The target is the bacterial ATP-dependent Clp protease adapter protein ClpS.

Target sequence: MPEPGGQGDVQLKKKTDLKKPDMYKVIMLNDDYTTMEFVVEVLMKFFQKDPVNAQRIMFEIHEKGAGDVGTFTYDIAQSKVQKVHRYAREKEFPLRCRIEKA

Starting antibody Fv, numbered sequentially along each chain: VH: EVQLVESGGGLVQPGGSLRLSCAASGFTFNSYHMNWVRQAPGKGLEWVSWINKKGKFAYYADSVKGRFTISRDNAKNSLSLQMNSLRDEDTAVYYCARETVSRQIFALDVWGQGTTVTVSS VL: DIQMTQSPSSVSASVGDRVTITCRASQGIGSTLAWYQQKPGKAPKFLIYATSSLHSGVPSRFSGSGSGTDFTLTISSLQPEDFATYYCLQTLTIKTTFGGGTKVEIK

This is the structural model for those sequences.
């Protein structure tokens, strides 16, 4: 908002003490049963990764055993985790995500 | 035949250190994420720490962060908890616990018998 | 962090009674909830995963239900070996949290 000109006195000592929402990382966990192709599909479908980045993240998860696949507010992170788990179980994969406060 | 066995508990003064060990047998240890869980005398279960199967990520309860370090040696099938700057409230039975990897299960499915840590002046 | 609140903290019951234990999460956790049984001096025993699925070897008198924030463990007909403390556990977050426990005692 522009301050009024010429008066110089819109003081405004206006504090906005809005509480910023806590952010959560979604951590995708490697397992011995979920295929690499399925992990790439999930990263693209649910975390909007392009194919190159999805493949890079999939290899990171495979090599390190876990990987950060995105940061969201709690409700969005929880919703994405639920959707991923439902999709994975429908395809008979045990793919698991968990969340961690960022 | 799947078994976890904790060791290294004992009596220690406040400010002291202990290193707990957990020996795993009967399963492919490096396929499983691992946890430490503790239980103070007469109290409920409290999660302490988690480490992923490759040992690259670790997380801690706020009550122990900065003082405890979880680690694993997959070649020796062992999990460890280094506990520094011990306090009276760290007195508990400490369990190691295996996190499930089977389809559709999110749980701590195998537990050791526990090892007792007593922090007392 | 997600807080898990169990109630009641204890219940006195007789063999054959139906026992119901509740667990409430401070935020929605979907169905990522497990139940454990613990007897004095022993490690916890895994009972139920994914809210309602029985672990192998768990008697069918145990059942779980709920979703979101409100969850229930039911023992349909209490047996002598069921006197124990029961804990819920949420595993949505890596910082997992147990409920405070519910002690089931002989009346």
């Amino acid at each position: 908002m522009p301050e009024p000109g010429g008066q110089g006195d819109v003081q405004l000592k206006k504090k906005t003490d809005l509480k910023k929402p806590d952010m959560y990382k979604v951590i995708m966990l490697n397992d011995d049963y979920t295929t690499m192709e399925f992990v790439v599909e999930v990263l693209m479908k649910f975390f909007q990764k392009d194919p190159v980045n999805a493949q890079r993240i999939m290899f990171e998860i495979h090599e390190k055993g876990a990987g950060d696949v995105g940061t969201f507010t709690y409700d969005i992170a929880q919703s994405k985790v639920q959707k991923v788990h439902r999709y994975a179980r429908e395809k008979e994969f045990p793919l698991r995500c968990r969340i961690e406060k960022a | 035949e799947v078994q976890l066995v904790e060791s290294g508990g004992g009596l220690v003064q406040p400010g002291g250190s202990l290193r707990l060990s957990c020996a795993a047998s009967g399963f492919t240890f490096n396929s499983y994420h691992m946890n430490w869980v503790r239980q103070a005398p007469g109290k409920g279960l409290e999660w302490v720490s988690w480490i992923n199967k490759k040992g690259k990520f670790a997380y801690y309860a706020d009550s122990v962060k900065g003082r405890f370090t979880i680690s694993r040696d997959n070649a020796k099938n062992s999990l460890s908890l280094q506990m520094n700057s011990l306090r009276d409230e760290d007195t508990a039975v400490y369990y190691c616990a295996r996190e499930t990897v089977s389809r559709q299960i999110f749980a701590l499915d195998v537990w050791g018998q526990g090892t007792t840590v007593t922090v007392s002046s | 962090d997600i807080q898990m609140t169990q109630s009641p903290s204890s219940v006195s019951a007789s063999v054959g009674d139906r026992v119901t234990i509740t667990c409430r999460a401070s935020q929605g956790i979907g169905s990522t909830l497990a139940w454990y049984q613990q007897k004095p001096g022993k490690a916890p025993k895994f009972l139920i995963y994914a809210t309602s699925s029985l672990h192998s070897g768990v008697p069918s008198r145990f059942s779980g239900s709920g979703s979101g924030t409100d969850f229930t463990l039911t023992i349909s007909s209490l047996q002598p070996e069921d006197f124990a403390t029961y804990y819920c556990l949420q595993t949505l977050t890596i910082k997992t949290t147990f409920g405070g426990g519910t002690k089931v005692e002989i009346k």

All structures and outcomes here are computed, not measured, so real binding may differ.

How should heavy p.Arg103Asn rank against the starting design, our reference?

Prediction: Below it. Arginine only grazes target Pro94, whereas asparagine rests against that proline and makes a backbone hydrogen bond to target Arg89. These apparent gains do not explain the decline.

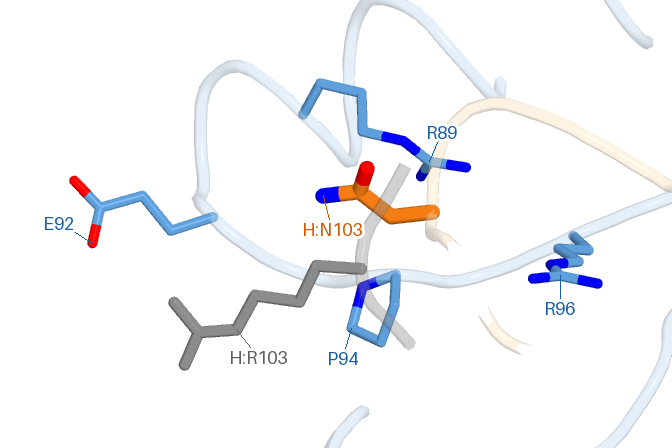
Heavy p.Arg103Asn, with the old side chain gray, the new one orange, and target Arg89, Glu92, Pro94 and Arg96 blue. In every panel, a dashed line is a polar contact in that particular model; the discussion ignores those that don't recur across predictions.

Is binding up, down or flat after light p.Thr96Tyr?

Prediction: Sharply down. Threonine sits at the edge of target Arg98, and with tyrosine the complex cannot be modelled reliably. The ring may need more room than this spot offers.

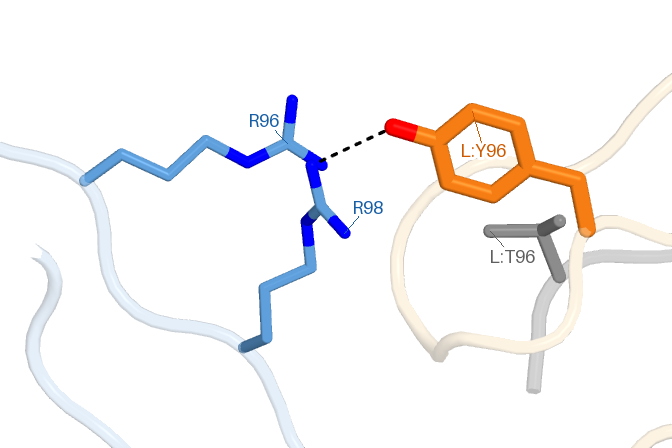
Light p.Thr96Tyr beside target Arg96 and Arg98.

What's the verdict on light p.Ile94Phe?

Prediction: Favourable, with better binding expected, and this design becomes the reference. The CDR-L3 residue keeps its packing against target Ile27 and Arg98 and its main-chain hydrogen bond with target Ile99, and now packs against Ile99 too. A broader hydrophobic side chain probably covers these strands better. Meanwhile, target Lys64 trades contacts with heavy Asn52 and Lys54 for one with heavy Phe57.

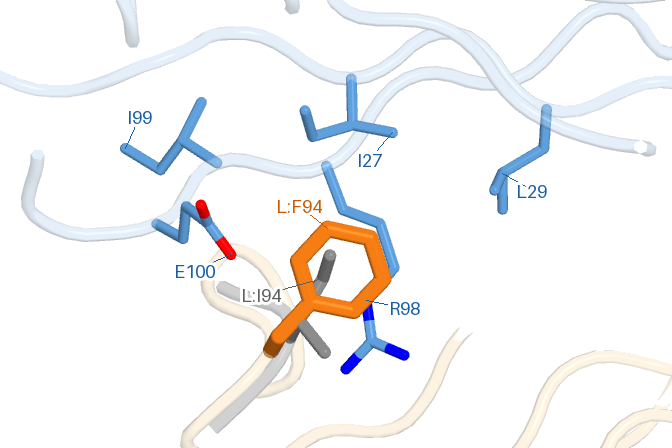
Light p.Ile94Phe among target Ile27, Leu29, Arg98, Ile99 and Glu100.

Does heavy p.Phe57Ile + p.Arg103Tyr favour or disfavour binding?

Prediction: It does neither, and the reference stays. Isoleucine keeps the contact with target Ala66 but gives up target Lys64, whose backbone bonds to heavy Asn52 again. Tyrosine retains the backbone bond that arginine now makes to target Arg89 and adds packing against target Arg89, Glu92, Phe93 and Pro94. The mutations could be individually neutral or could cancel.

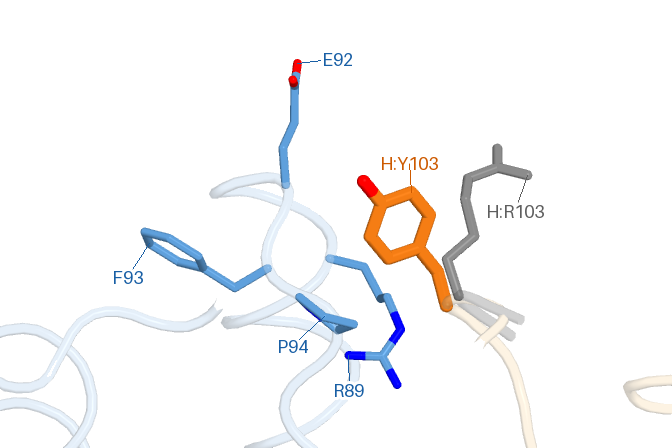
Heavy p.Arg103Tyr with target Arg89, Glu92, Phe93 and Pro94.

Where does heavy p.Phe57Tyr rank against the reference?

Prediction: About level, so phenylalanine stays. Either ring lies against target Ala66. Tyrosine adds a hydrogen bond to that residue's backbone but loses the packing against target Lys64, plausibly an even trade.

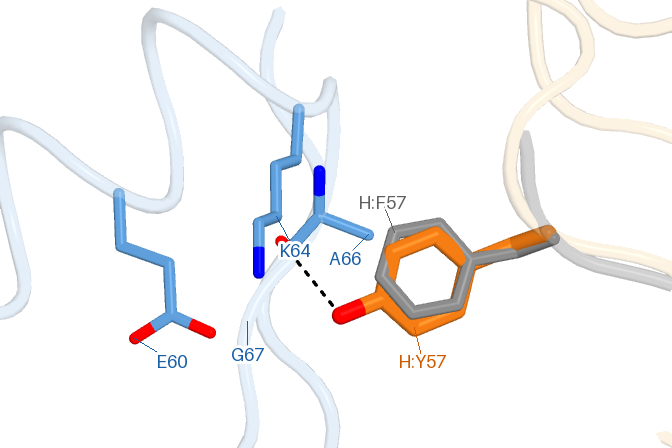
Heavy p.Phe57Tyr near target Glu60, Lys64, Ala66 and Gly67.

Up, down or flat: binding after light p.Gly30Leu?

Prediction: Far down. Glycine in CDR-L1 scarcely reaches target Gln78, while leucine presses against Gln78 and Gln82 on the target helix. However, light Leu92 loses target Gln78 and Val81, and heavy Arg103 loses its bond to target Arg89. The new packing may not repay the disturbance.

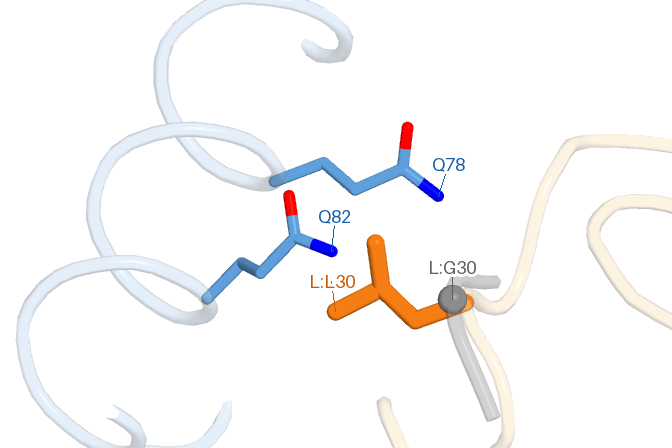
Light p.Gly30Leu beside target Gln78 and Gln82.

How should we judge heavy p.His33Ile + p.Glu99Asp?

Prediction: Unfavourable, with much weaker binding expected. In the reference, histidine brushes target Leu29 and glutamate forms salt bridges with target Arg96 and Arg98. The variant has no dependable placement. Aspartate keeps the charge but may be too short to bridge both arginines, though neither mutation can be blamed separately.

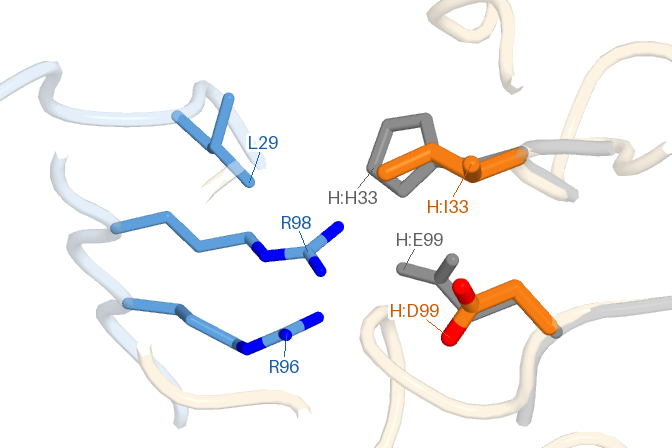
Heavy p.His33Ile + p.Glu99Asp laid onto the earlier design's pose, with target Leu29, Arg96 and Arg98.

Does heavy p.Tyr59Ala help or hinder binding?

Prediction: It greatly hinders binding. This CDR-H2 tyrosine both packs against target Glu100 and hydrogen-bonds to it, while alanine holds no lasting contact, presumably for lack of reach. Elsewhere, heavy Asn52 gains a bond to target Lys64 and heavy Arg103 loses one to target Arg89.

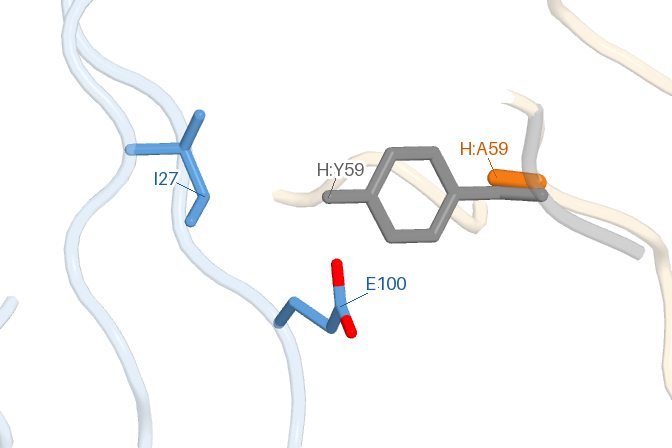
Heavy p.Tyr59Ala with target Ile27 and Glu100.

How should heavy p.Lys56Thr + p.Val101Thr rank against the reference?

Prediction: Far above it, and both mutations carry forward. Lysine only skims target Glu63 and Lys64, but heavy Thr56 hydrogen-bonds to the latter's backbone. Heavy Thr101 lightly touches target Tyr33 and Pro94, where valine had no stable contact. New contacts also join heavy Lys53 to target Asp31, heavy Phe106 to target His85, and light Thr91 to target Arg96. A short, neutral hydrogen-bond donor may suit a lysine-bearing loop better than another lysine does, but the credit belongs to the pair.

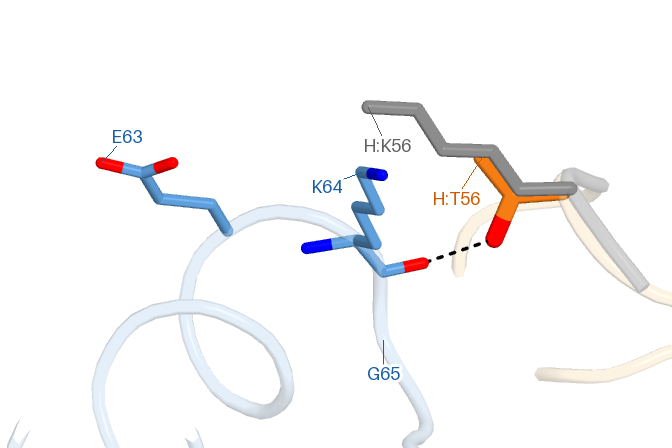
Heavy p.Lys56Thr beside target Glu63, Lys64 and Gly65.

Does binding rise, fall or hold after heavy p.Trp50Glu?

Prediction: It falls steeply. Tryptophan in CDR-H2 lies against target Leu29, and glutamate yields no trustworthy complex. A smaller, charged group is probably a poor partner for that hydrophobic side chain.

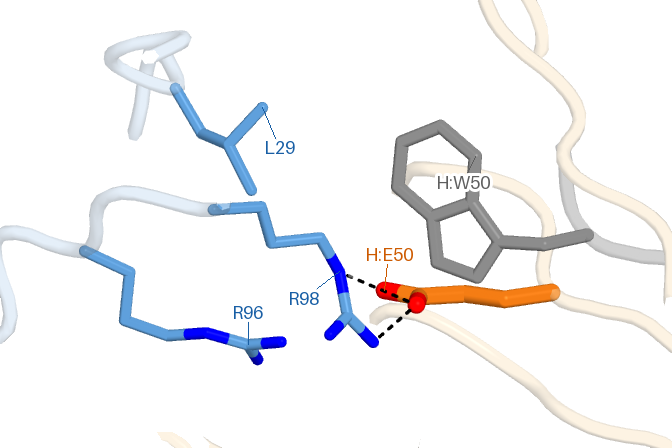
Heavy p.Trp50Glu with target Leu29, Arg96 and Arg98.

What's the verdict on light p.Gly28Phe?

Prediction: Strongly unfavourable. The glycine backbone hydrogen-bonds to target Tyr74, while phenylalanine leaves the antibody's placement uncertain. CDR-L1 may depend here on glycine's small size or its unusual freedom of backbone angles.

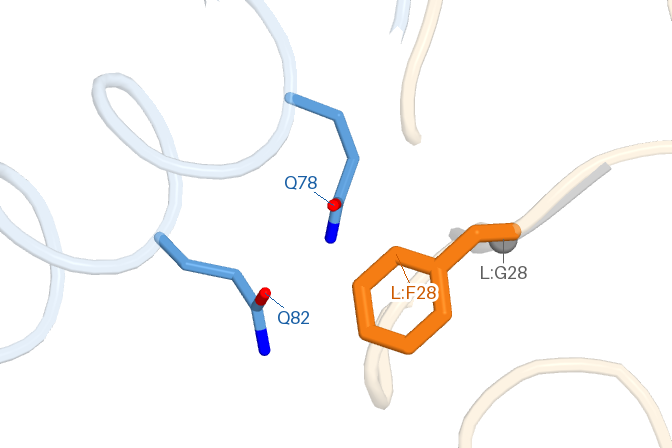
Light p.Gly28Phe laid onto the earlier design's pose, near target Gln78 and Gln82.

Is binding favoured or disfavoured by heavy p.Glu99Arg?

Prediction: Heavily disfavoured. The CDR-H3 glutamate pairs with target Arg96 and Arg98, and no convincing complex emerges with arginine. Reversing the charge would remove those salt bridges and probably add repulsion.

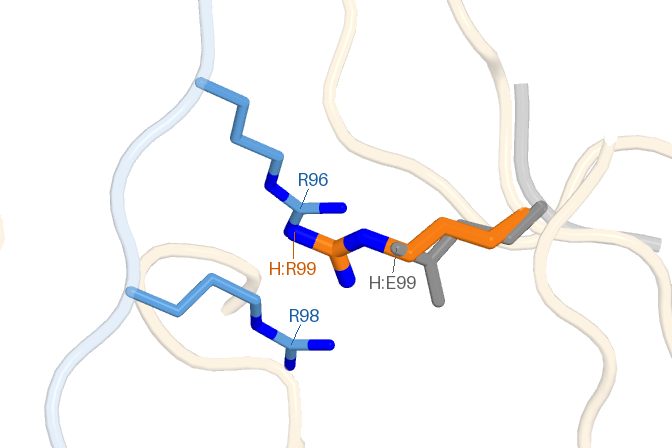
Heavy p.Glu99Arg superimposed on the earlier design's pose, with target Arg96 and Arg98.

Where should light p.Thr93Phe stand relative to the reference?

Prediction: Far below it. Threonine nestles against target Ile99 and bonds through its backbone to target Arg98. The variant cannot be placed with confidence, perhaps because the ring keeps CDR-L3 from lying close along the target strand.

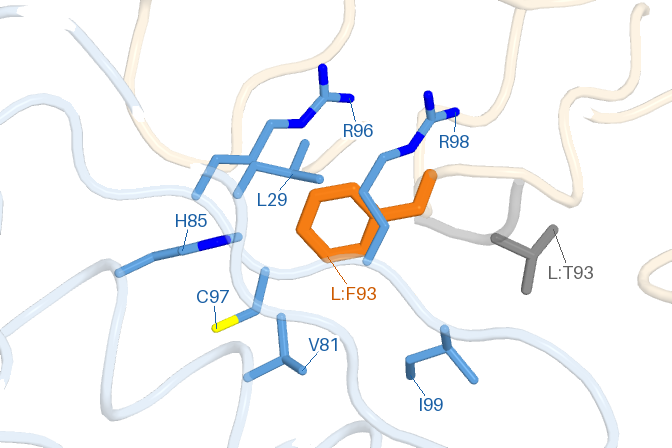
Light p.Thr93Phe laid onto the earlier design's pose, with target residues including Val81, His85, Arg98 and Ile99.

Up, down or flat: binding after light p.Gly30Gln?

Prediction: Down by a wide margin. Glycine makes only glancing contact with target Gln78 and Gln82. Glutamine gives no reliable structure, so there are no new contacts to explain the loss.

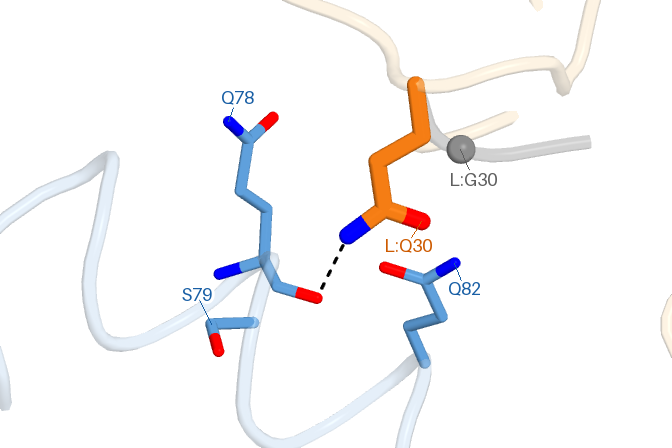
Light p.Gly30Gln near target Gln78, Ser79 and Gln82.

How should we judge heavy p.Tyr32Ser?

Prediction: Favourable. Modelled binding improves, and this design becomes the reference. Neither tyrosine nor serine at this CDR-H1 position touches the target consistently, so the contacts leave the gain unexplained.

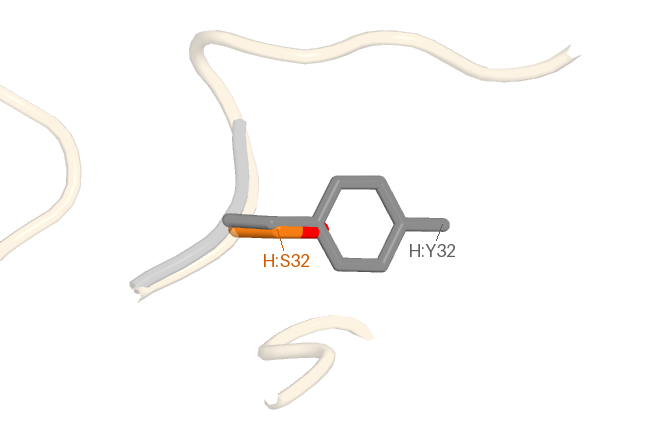
Heavy p.Tyr32Ser, with no target residue close enough to draw.

Does light p.Gly30Ile favour or disfavour binding?

Prediction: Neither, so glycine stays. Isoleucine turns faint contact with the target helix into packing against Gln78, Val81 and Gln82. In exchange, light Leu92 loses target Gln78, and heavy Lys54 loses its bond to the backbone of target His62. Since the equally large leucine fares badly, shape may matter more than size, although the two are compared with different references.

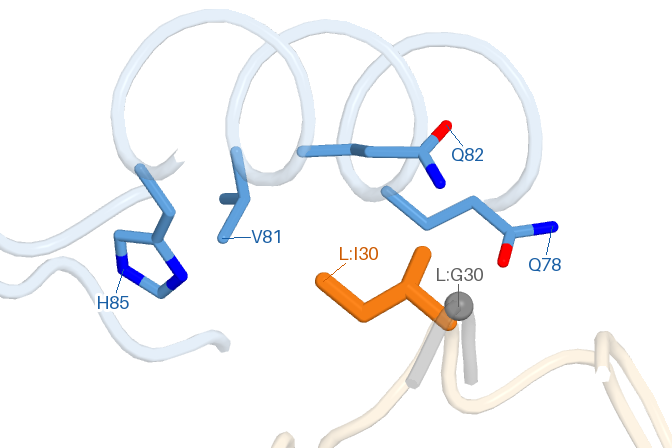
Light p.Gly30Ile with target Gln78, Val81, Gln82 and His85.

How should light p.Ser31Leu rank against the reference?

Prediction: Far below it. Serine just reaches target Gln82, and leucine finds no steady partner. Contacts also vanish between heavy Lys53 and target Asp31, heavy Ser102 and target Tyr33, and heavy Gln104 and target His85, suggesting a shift that spreads across the interface.

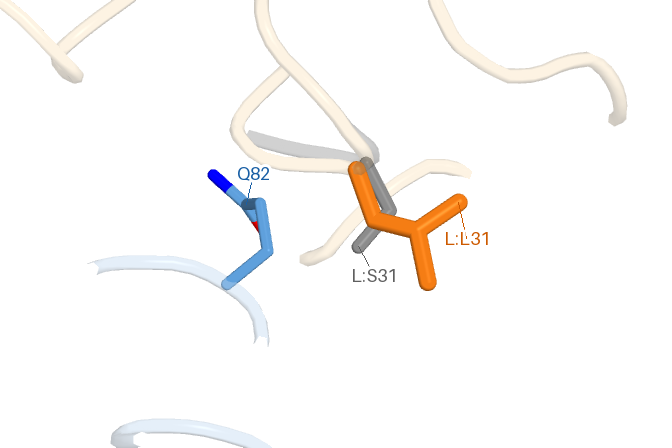
Light p.Ser31Leu beside target Gln82.

The best design overall carries heavy p.Tyr32Ser + p.Lys56Thr + p.Val101Thr and light p.Ile94Phe. It is predicted to bind far better than the start, and its interface is modelled with confidence.

Final sequence: VH: EVQLVESGGGLVQPGGSLRLSCAASGFTFNSSHMNWVRQAPGKGLEWVSWINKKGTFAYYADSVKGRFTISRDNAKNSLSLQMNSLRDEDTAVYYCARETTSRQIFALDVWGQGTTVTVSS VL: DIQMTQSPSSVSASVGDRVTITCRASQGIGSTLAWYQQKPGKAPKFLIYATSSLHSGVPSRFSGSGSGTDFTLTISSLQPEDFATYYCLQTLTFKTTFGGGTKVEIK

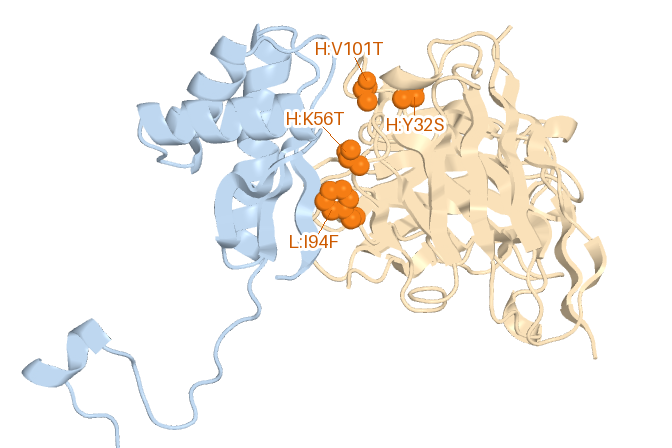
The whole final complex, with the target pale blue, the binder pale orange and side chains that differ from the start as orange spheres.

What, then, does ClpS want from a binder? At the target's strands, the predictions favour glutamate at heavy position 99 to pair with target Arg96 and Arg98. Around it they favour aromatic side chains: heavy Trp50 against target Leu29, light Phe94 over target Ile27, Leu29 and Ile99, and heavy Tyr59 bonding to target Glu100. Light residues 91 to 94 add backbone hydrogen bonds along target Arg96, Arg98 and Ile99.

Toward the target's loops, they favour heavy Thr56 and Thr101 as a pair, while heavy Lys53 forms a salt bridge with target Asp32. Small, polar heavy Ser32 is preferred without any steady contact. Heavy position 57 accepts phenylalanine or tyrosine.

The predictions argue against reversing the charge of heavy Glu99, stripping the rings from heavy Trp50 or Tyr59, and putting bulky residues in place of light Gly28, Ser31, Thr93 or Thr96. Light position 30, facing the target helix, accepts glycine or isoleucine but does poorly with leucine or glutamine. Added contacts alone do not ensure better predicted binding, so weigh each against what the rest of the interface loses.